# Redesigning a minibinder against a VbhA family antitoxin

The starting design was a 94-residue helical minibinder against an antitoxin VbhA family protein from Microbacterium invictum. Every structure and binding outcome described here was computed rather than measured.

Target sequence: MALVNWSGRRGVVVTITEQRAKQVEAAIHSAEIEGLTVTSATRADADSYVAGTIDSAELLDRVRSRYGLT

Starting binder: EKEEKEEKEEKEEKDFKNKKDYRRDREMFEDFLFVLEILKYLISSSETDKFKSLYEKFKEIHELLFPKFGGKPGYHHYVNLMKKKLKEVYKLMQ

The predicted pose of the binder on its target:
């Protein structure tokens, strides 16, 4: 079930988490259009990026390490 | 029976390795293309400094992958798509 946002000051300030969620949503949509499938491990890394646990550099580094490109 | 078993094991190992290699290579390209798409949105964020560094890292990844996959019929579309997305990112840097 999708949660309804509580809108106190939401329309005035866009958080980093919201920006990252939109970025990941857009990238997932682009992948679907292009017929690409993102692995569950990389989807989990993207979730960590949205949550703020890692930044974009660490996200890339995790995928590089998964495939031995470091 | 031993001879048959060894032949079967060798064949199974070879088939498993080939299937695993193809899946891994496809997953690698598709995951990198996904992350590269995220990079396109970083230019409009407060992470502009990281954008240039990440772009350079992706150029390096493409340079590592191109010699191995650029001439392979099953993978040239992935390498070309990555190059296309890097070109789009470069235009955003201008």
């Amino acid at each position: 079930m999708a949660l309804v946002n509580w809108s106190g000051r939401r329309g005035v300030v866009v958080t980093i988490t919201e920006q990252r969620a939109k970025q990941v949503e857009a990238a997932i949509h682009s992948a679907e259009i292009e017929g690409l499938t993102v692995t569950s491990a990389t989807r989990a890394d993207a979730d960590s990026y949205v949550a703020g646990t890692i930044d974009s550099a660490e996200l890339l580094d995790r995928v590089r390490s998964r495939y031995g490109l470091t | 029976e031993k001879e048959e078993k060894e032949e079967k094991e060798e064949k199974e190992e070879k088939d498993f390795k080939n299937k695993k290699d193809y899946r891994r290579d496809r997953e690698m390209f598709e995951d990198f293309l996904f992350v590269l798409e995220i990079l396109k949105y970083l230019i409009s964020s407060s992470e502009t400094d990281k954008f240039k560094s990440l772009y350079e890292k992706f150029k390096e990844i493409h340079e590592l992958l191109f010699p191995k996959f650029g001439g392979k019929p099953g993978y040239h579309h992935y390498v070309n798509l990555m190059k296309k997305k890097l070109k789009e990112v470069y235009k955003l840097m201008q």

The binder's first helix supplied most of the interface, lying across the target's helices and its loop from Gly35 to Thr39. The second helix met the target between Asp55 and Arg64, and the third reached target Glu34. Each candidate carried substitutions in the parent sequence, the best binder up to that point.

## M28V, E30H, D31T and K85S

Binder Met28 lay against target Tyr67, Glu30 hydrogen-bonded to the target's Thr37 backbone, and Lys85 paired with target Glu34. Binder Asp31 hydrogen-bonded to target Thr39, Thr42 and Tyr67. In this variant, predicted binding was far weaker than in the parent sequence. No reliable pose emerged, perhaps because so many polar anchors changed together.

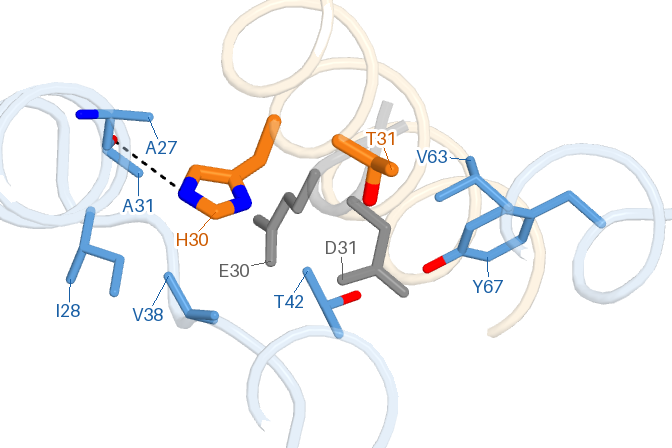
D31T and E30H near target Val38, Thr42 and Tyr67, with old side chains gray, new ones orange and target residues blue. Only one of the repeated predictions is pictured each time, with dashes for its possible hydrogen bonds; some don't hold up in repeat predictions, and the text doesn't count them.

## L42M, F58L and I61T

Binder Leu42, Phe58 and Ile61 rested on target Ser56, Leu60 and Arg64, respectively. When these substitutions were introduced, modelled binding improved, and the candidate became the parent sequence. Met42 additionally reached target Gln23, Leu58 kept its contact, and Thr61 hydrogen-bonded to target Arg64. Longer reach and a polar partner for arginine may both have helped.

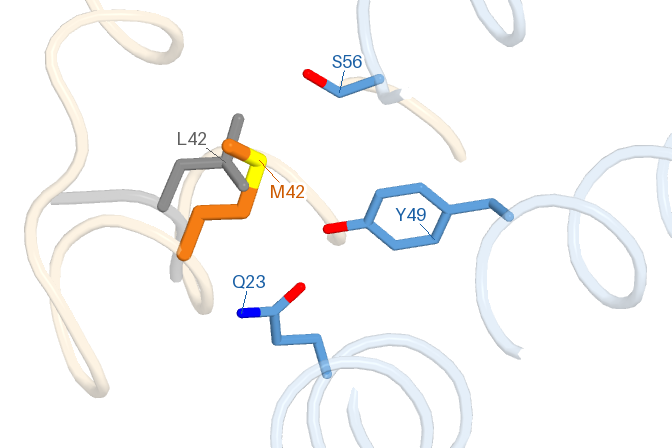
L42M with target Gln23, Tyr49 and Ser56.

## M28A, K57V and H77Y

Binder Met28 touched target Tyr67, Lys57 lay across target Leu60 and paired with Asp61, and His77 had no stable partner. Once altered, the binder was expected to grip far more loosely. Tyr77 gained a hydrogen bond to the target's Glu34 backbone, but Val57 could not form the salt bridge. That loss and the smaller Ala28 may have outweighed the gain.

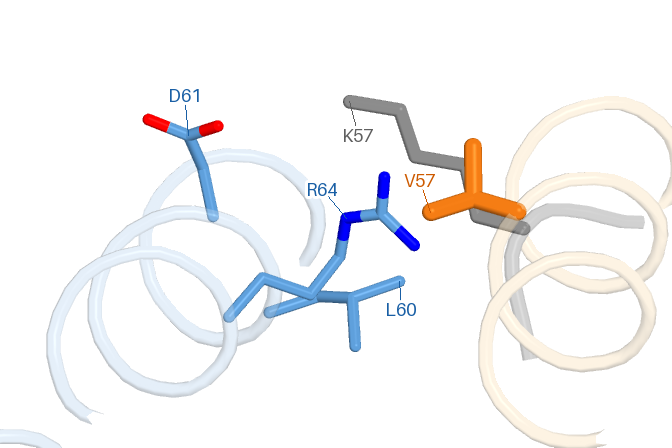
K57V with target Leu60, Asp61 and Arg64.

## D31A, F32Y, E60I and K85L

Binder Asp31 held its hydrogen-bond network, Phe32 covered target Leu60, Val63, Arg64 and Leu69, Glu60 grazed target Arg64, and Lys85 paired with target Glu34. For this set, the model expected binding to fall sharply. Tyr32 preserved the packing, but Ala31 lost the network and Leu85 the salt bridge, making those polar losses the likelier causes.

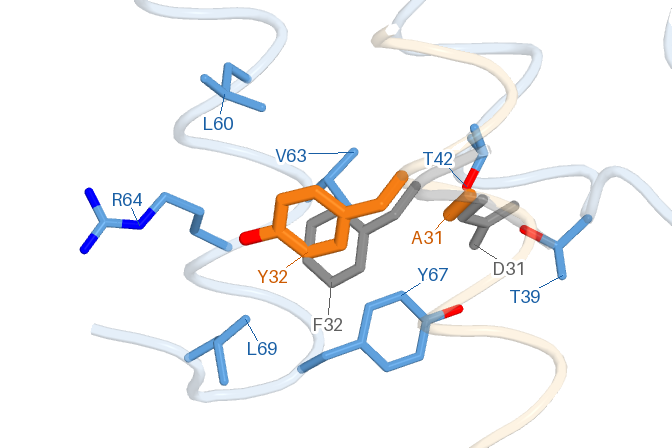
D31A and F32Y with target Thr39, Thr42, Val63 and Tyr67.

## R24K, M28L, I38V and T61S

Binder Arg24 and Met28 leaned on target Tyr67, Ile38 on target Val24 and Ala27, and Thr61 bonded to target Arg64. With these substitutions, predicted affinity fell. Leu28 and Ser61 kept their partners, whereas Lys24 and Val38 only brushed the target, suggesting that the smaller side chains loosened the packing.

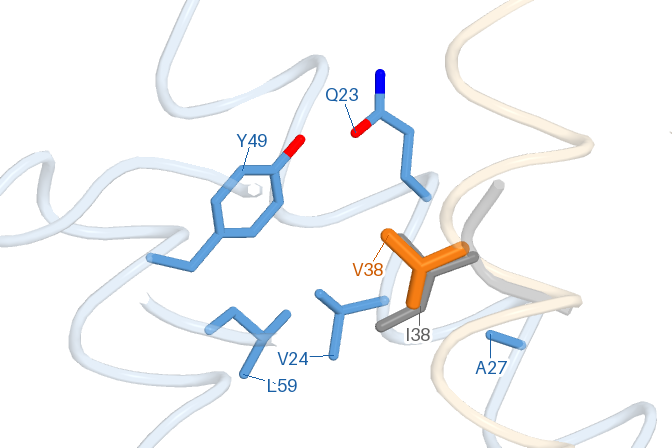
I38V with target Val24, Ala27 and Tyr49.

## D31S, T61E and L65V

Binder Asp31 linked target Thr39, Thr42 and Tyr67, Thr61 bonded to target Arg64, and Leu65 touched target Leu69. This variant's computed binding was much weaker than the parent's. Glu61 formed a salt bridge with target Arg64 and Val65 kept its contact, but Ser31 hydrogen-bonded only to target Thr42. A lone hydroxyl apparently could not replace a carboxylate that accepted bonds from several directions.

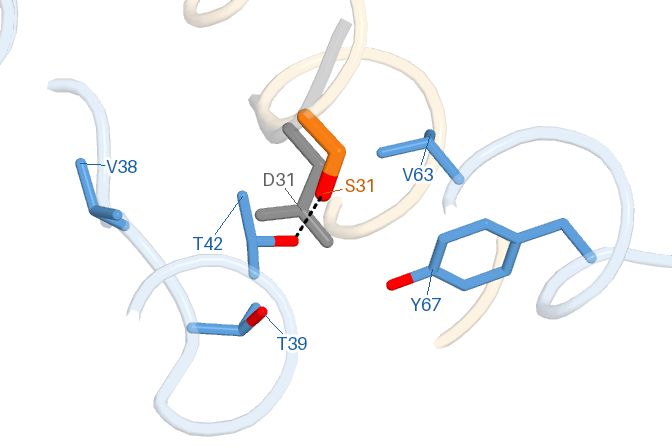
D31S with target Thr39, Thr42 and Tyr67.

## M28L, D31S and Y78F

Binder Met28 and Asp31 both met target Tyr67, while Tyr78 skimmed target Leu36. When these were substituted, predicted binding declined steeply. Leu28 added target Leu69 and Phe78 settled onto target Leu36, yet Ser31 again bonded only to target Thr42. Extra hydrophobic contact seemingly did not repay the broken network.

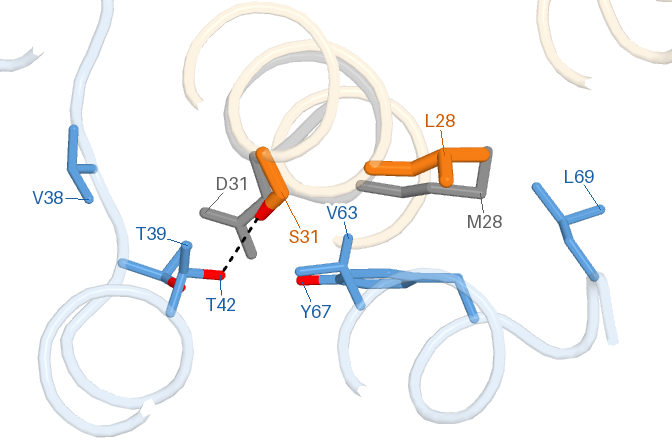
D31S and M28L with target Thr39, Thr42, Tyr67 and Leu69.

## M42F, L58F and Y78F

Binder Met42 touched target Gln23 and Ser56, Leu58 touched target Leu60, and Tyr78 lay at the edge of target Leu36. With phenylalanine at each position, the binder was predicted to hold more loosely. Positions 58 and 78 kept similar contacts, but Phe42 made only glancing ones. A rigid ring may have fitted less well than flexible methionine.

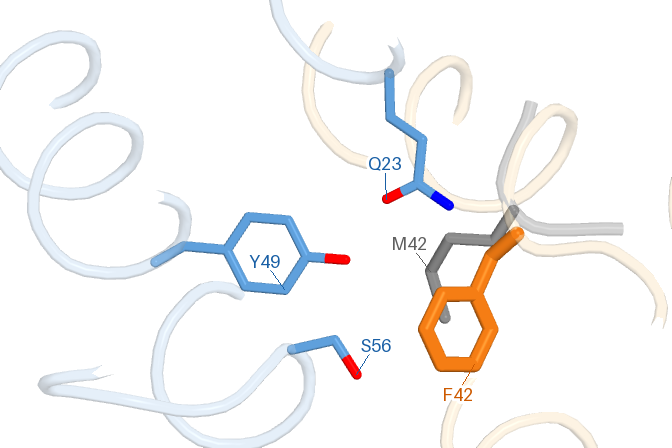
M42F with target Gln23, Tyr49 and Ser56.

## E27L, I38M and T61S

Binder Glu27 rested on target Thr39, Ile38 on target Val24 and Ala27, and Thr61 bonded to target Arg64. Here the model expected binding to fall. Leu27 added target Thr37, Met38 added target Tyr49 and Leu59, and Ser61 kept its bond. Although binder Arg24 left target Tyr67, the contacts offered no clear explanation.

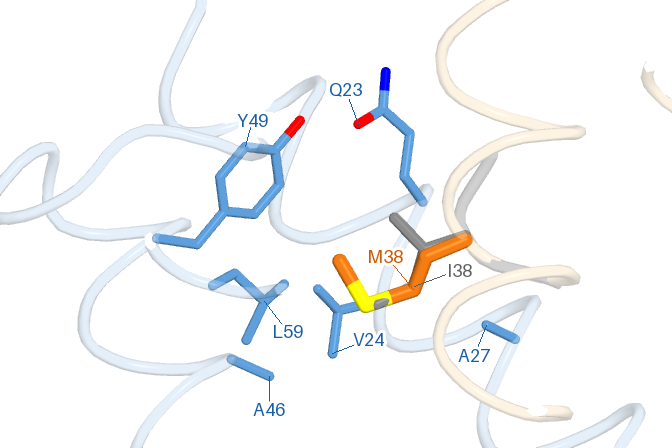
I38M with target Val24, Ala27, Tyr49 and Leu59.

## N18T, E30K, F32L and L33I

Binder Asn18 had no lasting contact. Glu30 and Leu33 flanked target Leu36, with Glu30 also bonding to the target's Thr37 backbone, and Phe32 covered the patch around target Val63. With these substitutions, computed affinity stayed about where it was, and the parent sequence was retained. Lys30 lost the hydrogen bond and Leu32 touched only target Val63. Those interactions may have been dispensable, or offset by new packing on target Leu36, Tyr67 and Leu69.

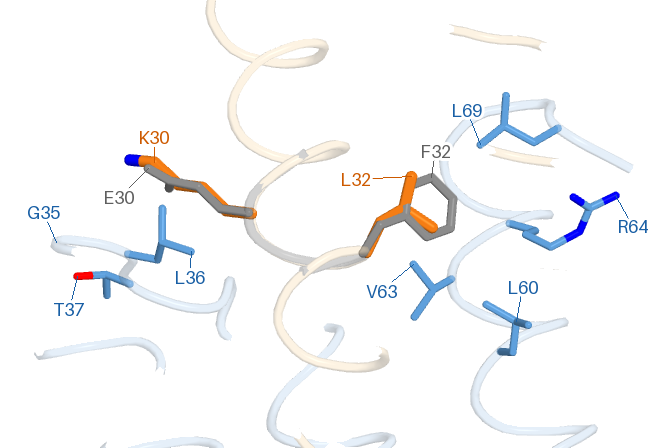
F32L and E30K with target Leu36, Thr37, Val63 and Leu69.

## E27Q, M28A and K50M

Binder Glu27 and Met28 lay on target Thr39 and Tyr67, respectively, and Lys50 paired with target Asp55. In this variant, the modelled interaction was weaker. Gln27 gained a backbone hydrogen bond with target Tyr67, while Met50 traded the salt bridge for contact with target Ala57. That trade or the shortened Ala28 could have been responsible.

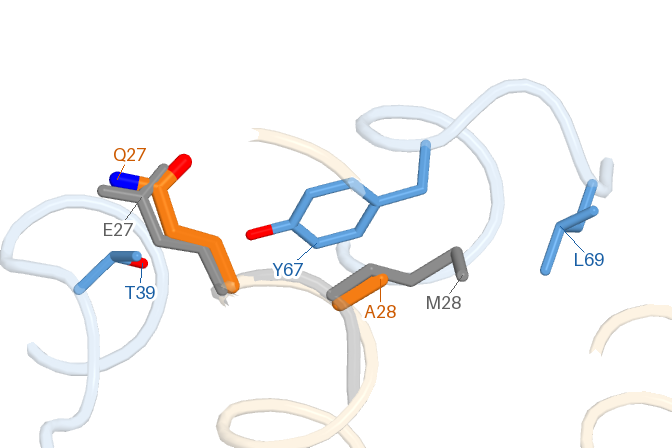
E27Q and M28A with target Thr39, Tyr67 and Leu69.

## E27H, F32L, Y41L and L54V

Binder Glu27 touched target Thr39, Phe32 the patch around target Val63, and Leu54 target Ser56 and Leu60. Binder Tyr41 covered target Gln23, Ala26 and Ala27 and hydrogen-bonded to Ser30. When the substitutions were introduced, predicted binding improved, giving a new parent sequence.

His27 added packing and a backbone hydrogen bond with target Tyr67. Leu41 kept the tyrosine's packing without its hydrogen bond, Leu32 touched only target Val63, and Val54 sat on target Ser56 and Ala57. Compact hydrophobic side chains may have let the helices seat better, though no substitution was isolated.

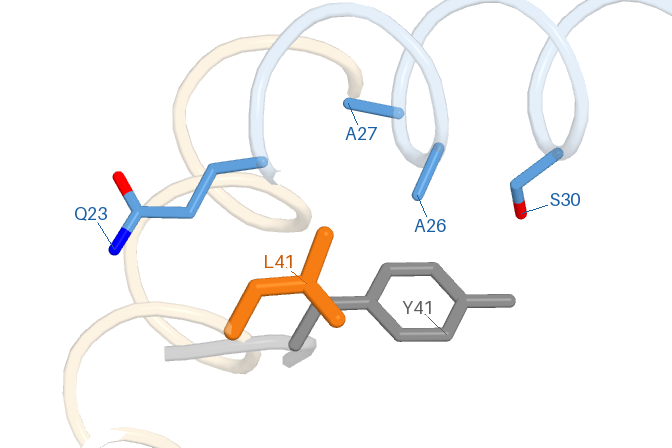
Y41L with target Gln23, Ala26, Ala27 and Ser30.

## M42R, E47A and L64I

Binder Met42 touched target Ser56, the loop residue Glu47 paired with target Arg20, and Leu64 grazed target Leu69. Once altered, the binder was expected to grip far more loosely. The pose shifted, Ala47 and Ile64 had no steady partners, and Arg42 sat near target Arg20. Replacing a nearby attraction with a repulsion probably hurt.

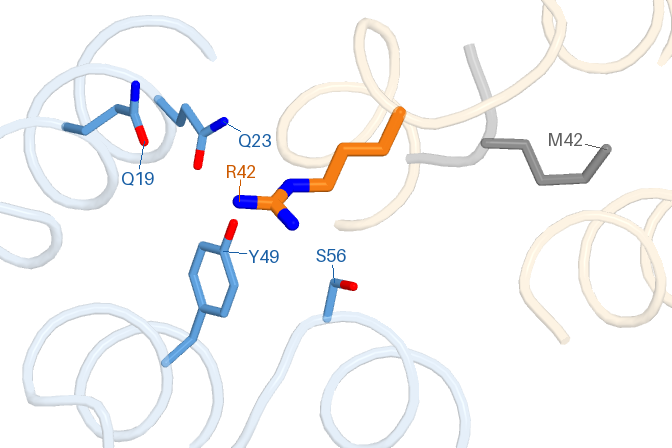
M42R with target Gln23, Tyr49 and Ser56, the old binder overlaid on the new pose.

## F34L, E47A and L64I

Binder Phe34 nestled among target Val24, Ala27, Ile28, Val38, Thr42 and Ala46, while Glu47 paired with target Arg20 and Leu64 skimmed target Leu69. For this combination, the model expected a large fall in binding. The pose shifted, and Leu34 no longer reached target Val24, Thr42 or Ala46. Underfilling that pocket was a plausible cause, but E47A and L64I also lost their contacts and were shared with the previous candidate.

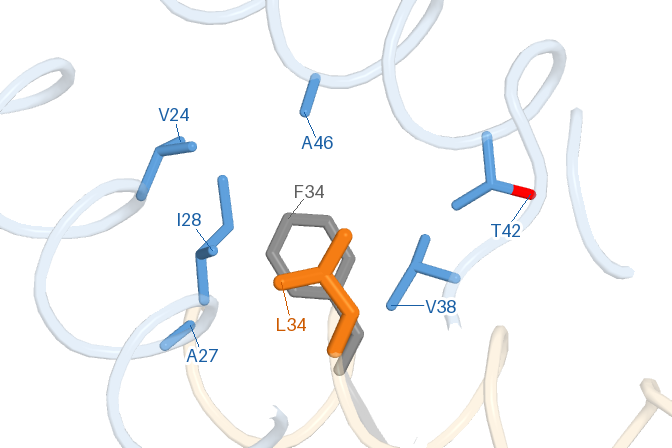
F34L with target Val24, Ala27, Ile28, Val38, Thr42 and Ala46.

## S46N, V54Q and K57W

Binder Ser46 brushed target Asn5, Val54 sat on target Ser56 and Ala57, and Lys57 lay along target Leu60, near the like-charged Arg64. With these substitutions, predicted affinity fell. Gln54 hydrogen-bonded to target Ser56 and Trp57 packed broadly, but binder Lys85 lost its salt bridge to target Glu34. The local contacts did not explain the decline.

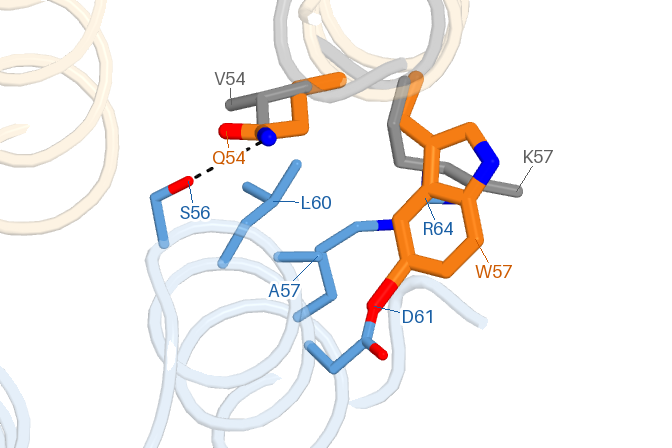
K57W and V54Q with target Ser56, Leu60, Asp61 and Arg64.

## H27S, M28Y and K57W

Binder His27 engaged target Thr39 and Tyr67, Met28 target Tyr67 and Leu69, and Lys57 target Leu60 and Arg64. This variant's predicted binding was far weaker. Ser27 lost target Thr39 and the backbone hydrogen bond, and Trp57 shifted toward target Ala57. Tyr28 reached target Val63 as binder Leu32 left it, hinting at crowding.

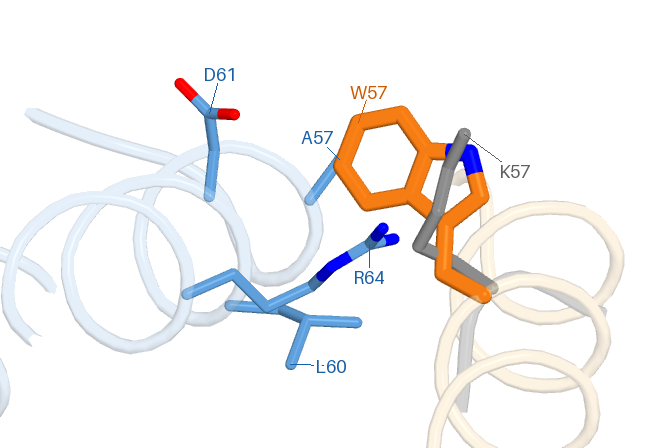
K57W with target Ala57, Leu60, Asp61 and Arg64.

## L33I, S45Q and Y75L

Binder Leu33 touched target Leu36, Ser45 hydrogen-bonded to target Gln19 and Gln23, and Tyr75 had no stable partner. When these substitutions were introduced, computed binding improved, and they were carried forward. Ile33 kept its contact, Gln45 bonded only to target Gln23, and Leu75 remained unengaged. The benefit may have been indirect, since binder Leu81 and Lys85 now packed on target Leu36 and Glu34.

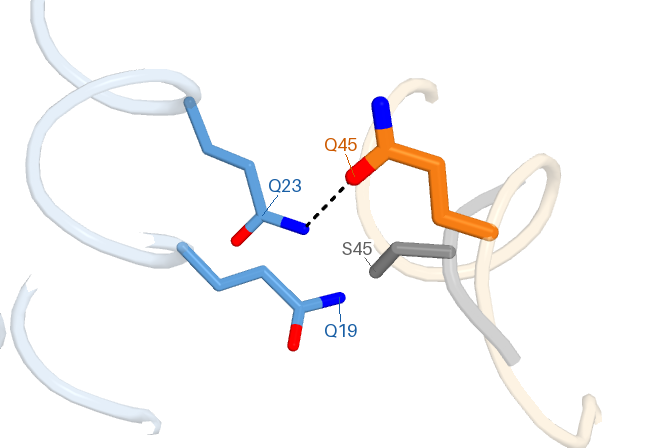
S45Q with target Gln19 and Gln23.

## D31A, L32V and F34L

Binder Asp31 held its polar network, Leu32 touched target Val63, and Phe34 filled its pocket. Once these were replaced, the predicted grip was far looser. Ala31 made no hydrogen bonds, Val32 scarcely reached the target, and Leu34 retained only target Ala27 and Ile28. The centre of the interface had probably lost both polar and hydrophobic anchoring.

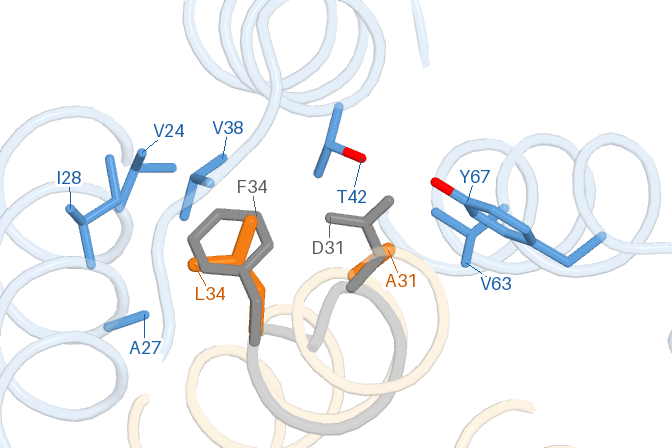
F34L and D31A with target Ala27, Ile28, Thr42 and Tyr67.

## M28A, S53A and K57V

Binder Met28 touched target Tyr67 and Leu69, and Ser53 had no steady partner. Binder Lys57 lay on target Leu60 and Arg64 and paired with Asp61. For this set, the model expected binding to drop sharply. Ala28 lost target Leu69 and Val57 had no stable contact, suggesting that both were too short.

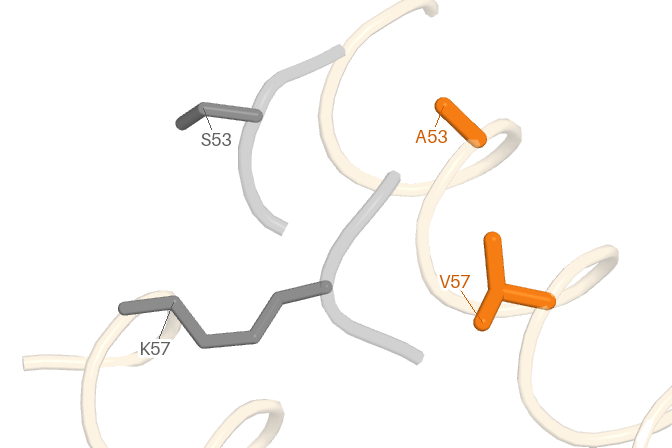
K57V and S53A, with the old binder overlaid on the new pose and no target residue close enough to draw.

## The final design

The best design combined E27H, F32L, L33I, Y41L, L42M, S45Q, L54V, F58L, I61T and Y75L. It was predicted to bind far better than the starting design, with a confidently modelled interface.

Final binder: EKEEKEEKEEKEEKDFKNKKDYRRDRHMFEDLIFVLEILKLMISQSETDKFKSVYEKLKETHELLFPKFGGKPGLHHYVNLMKKKLKEVYKLMQ

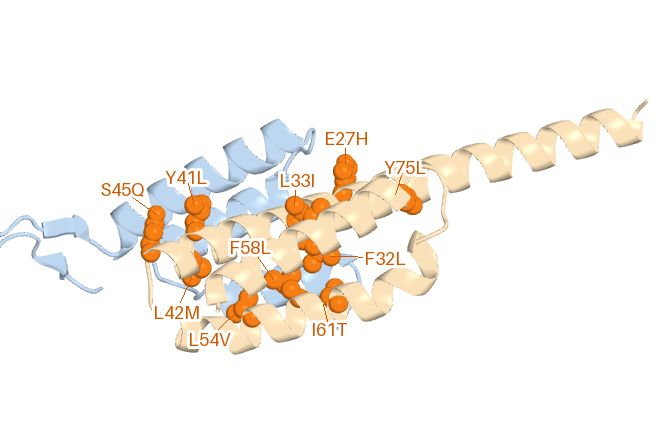
The final complex, with the target pale blue, the binder pale orange and side chains that differ from the start as orange spheres.

## What this target wants from a binder

The predictions favored aspartate at binder position 31, bonding to target Thr39, Thr42 and Tyr67, and phenylalanine at 34, filling the neighboring hydrophobic pocket. Every candidate that replaced either was predicted to bind far worse, although other substitutions always came along.

Around this core, they favored histidine at binder position 27 and methionine at 28 against target Tyr67, with medium-sized hydrophobic side chains at 32, 33, 38, 41, 54 and 58. Flexible methionine suited position 42, and polar threonine suited 61, opposite target Arg64. Binder Lys57 and Lys85 complemented target Asp61 and Glu34.

The predictions argued against shortening binder residues 28 or 57, crowding those sites with aromatic rings, and losing binder Glu47 or adding positive charge near target Arg20. Extra contacts often accompanied weaker predicted binding, so preserving the central anchors appeared to matter more than covering more surface.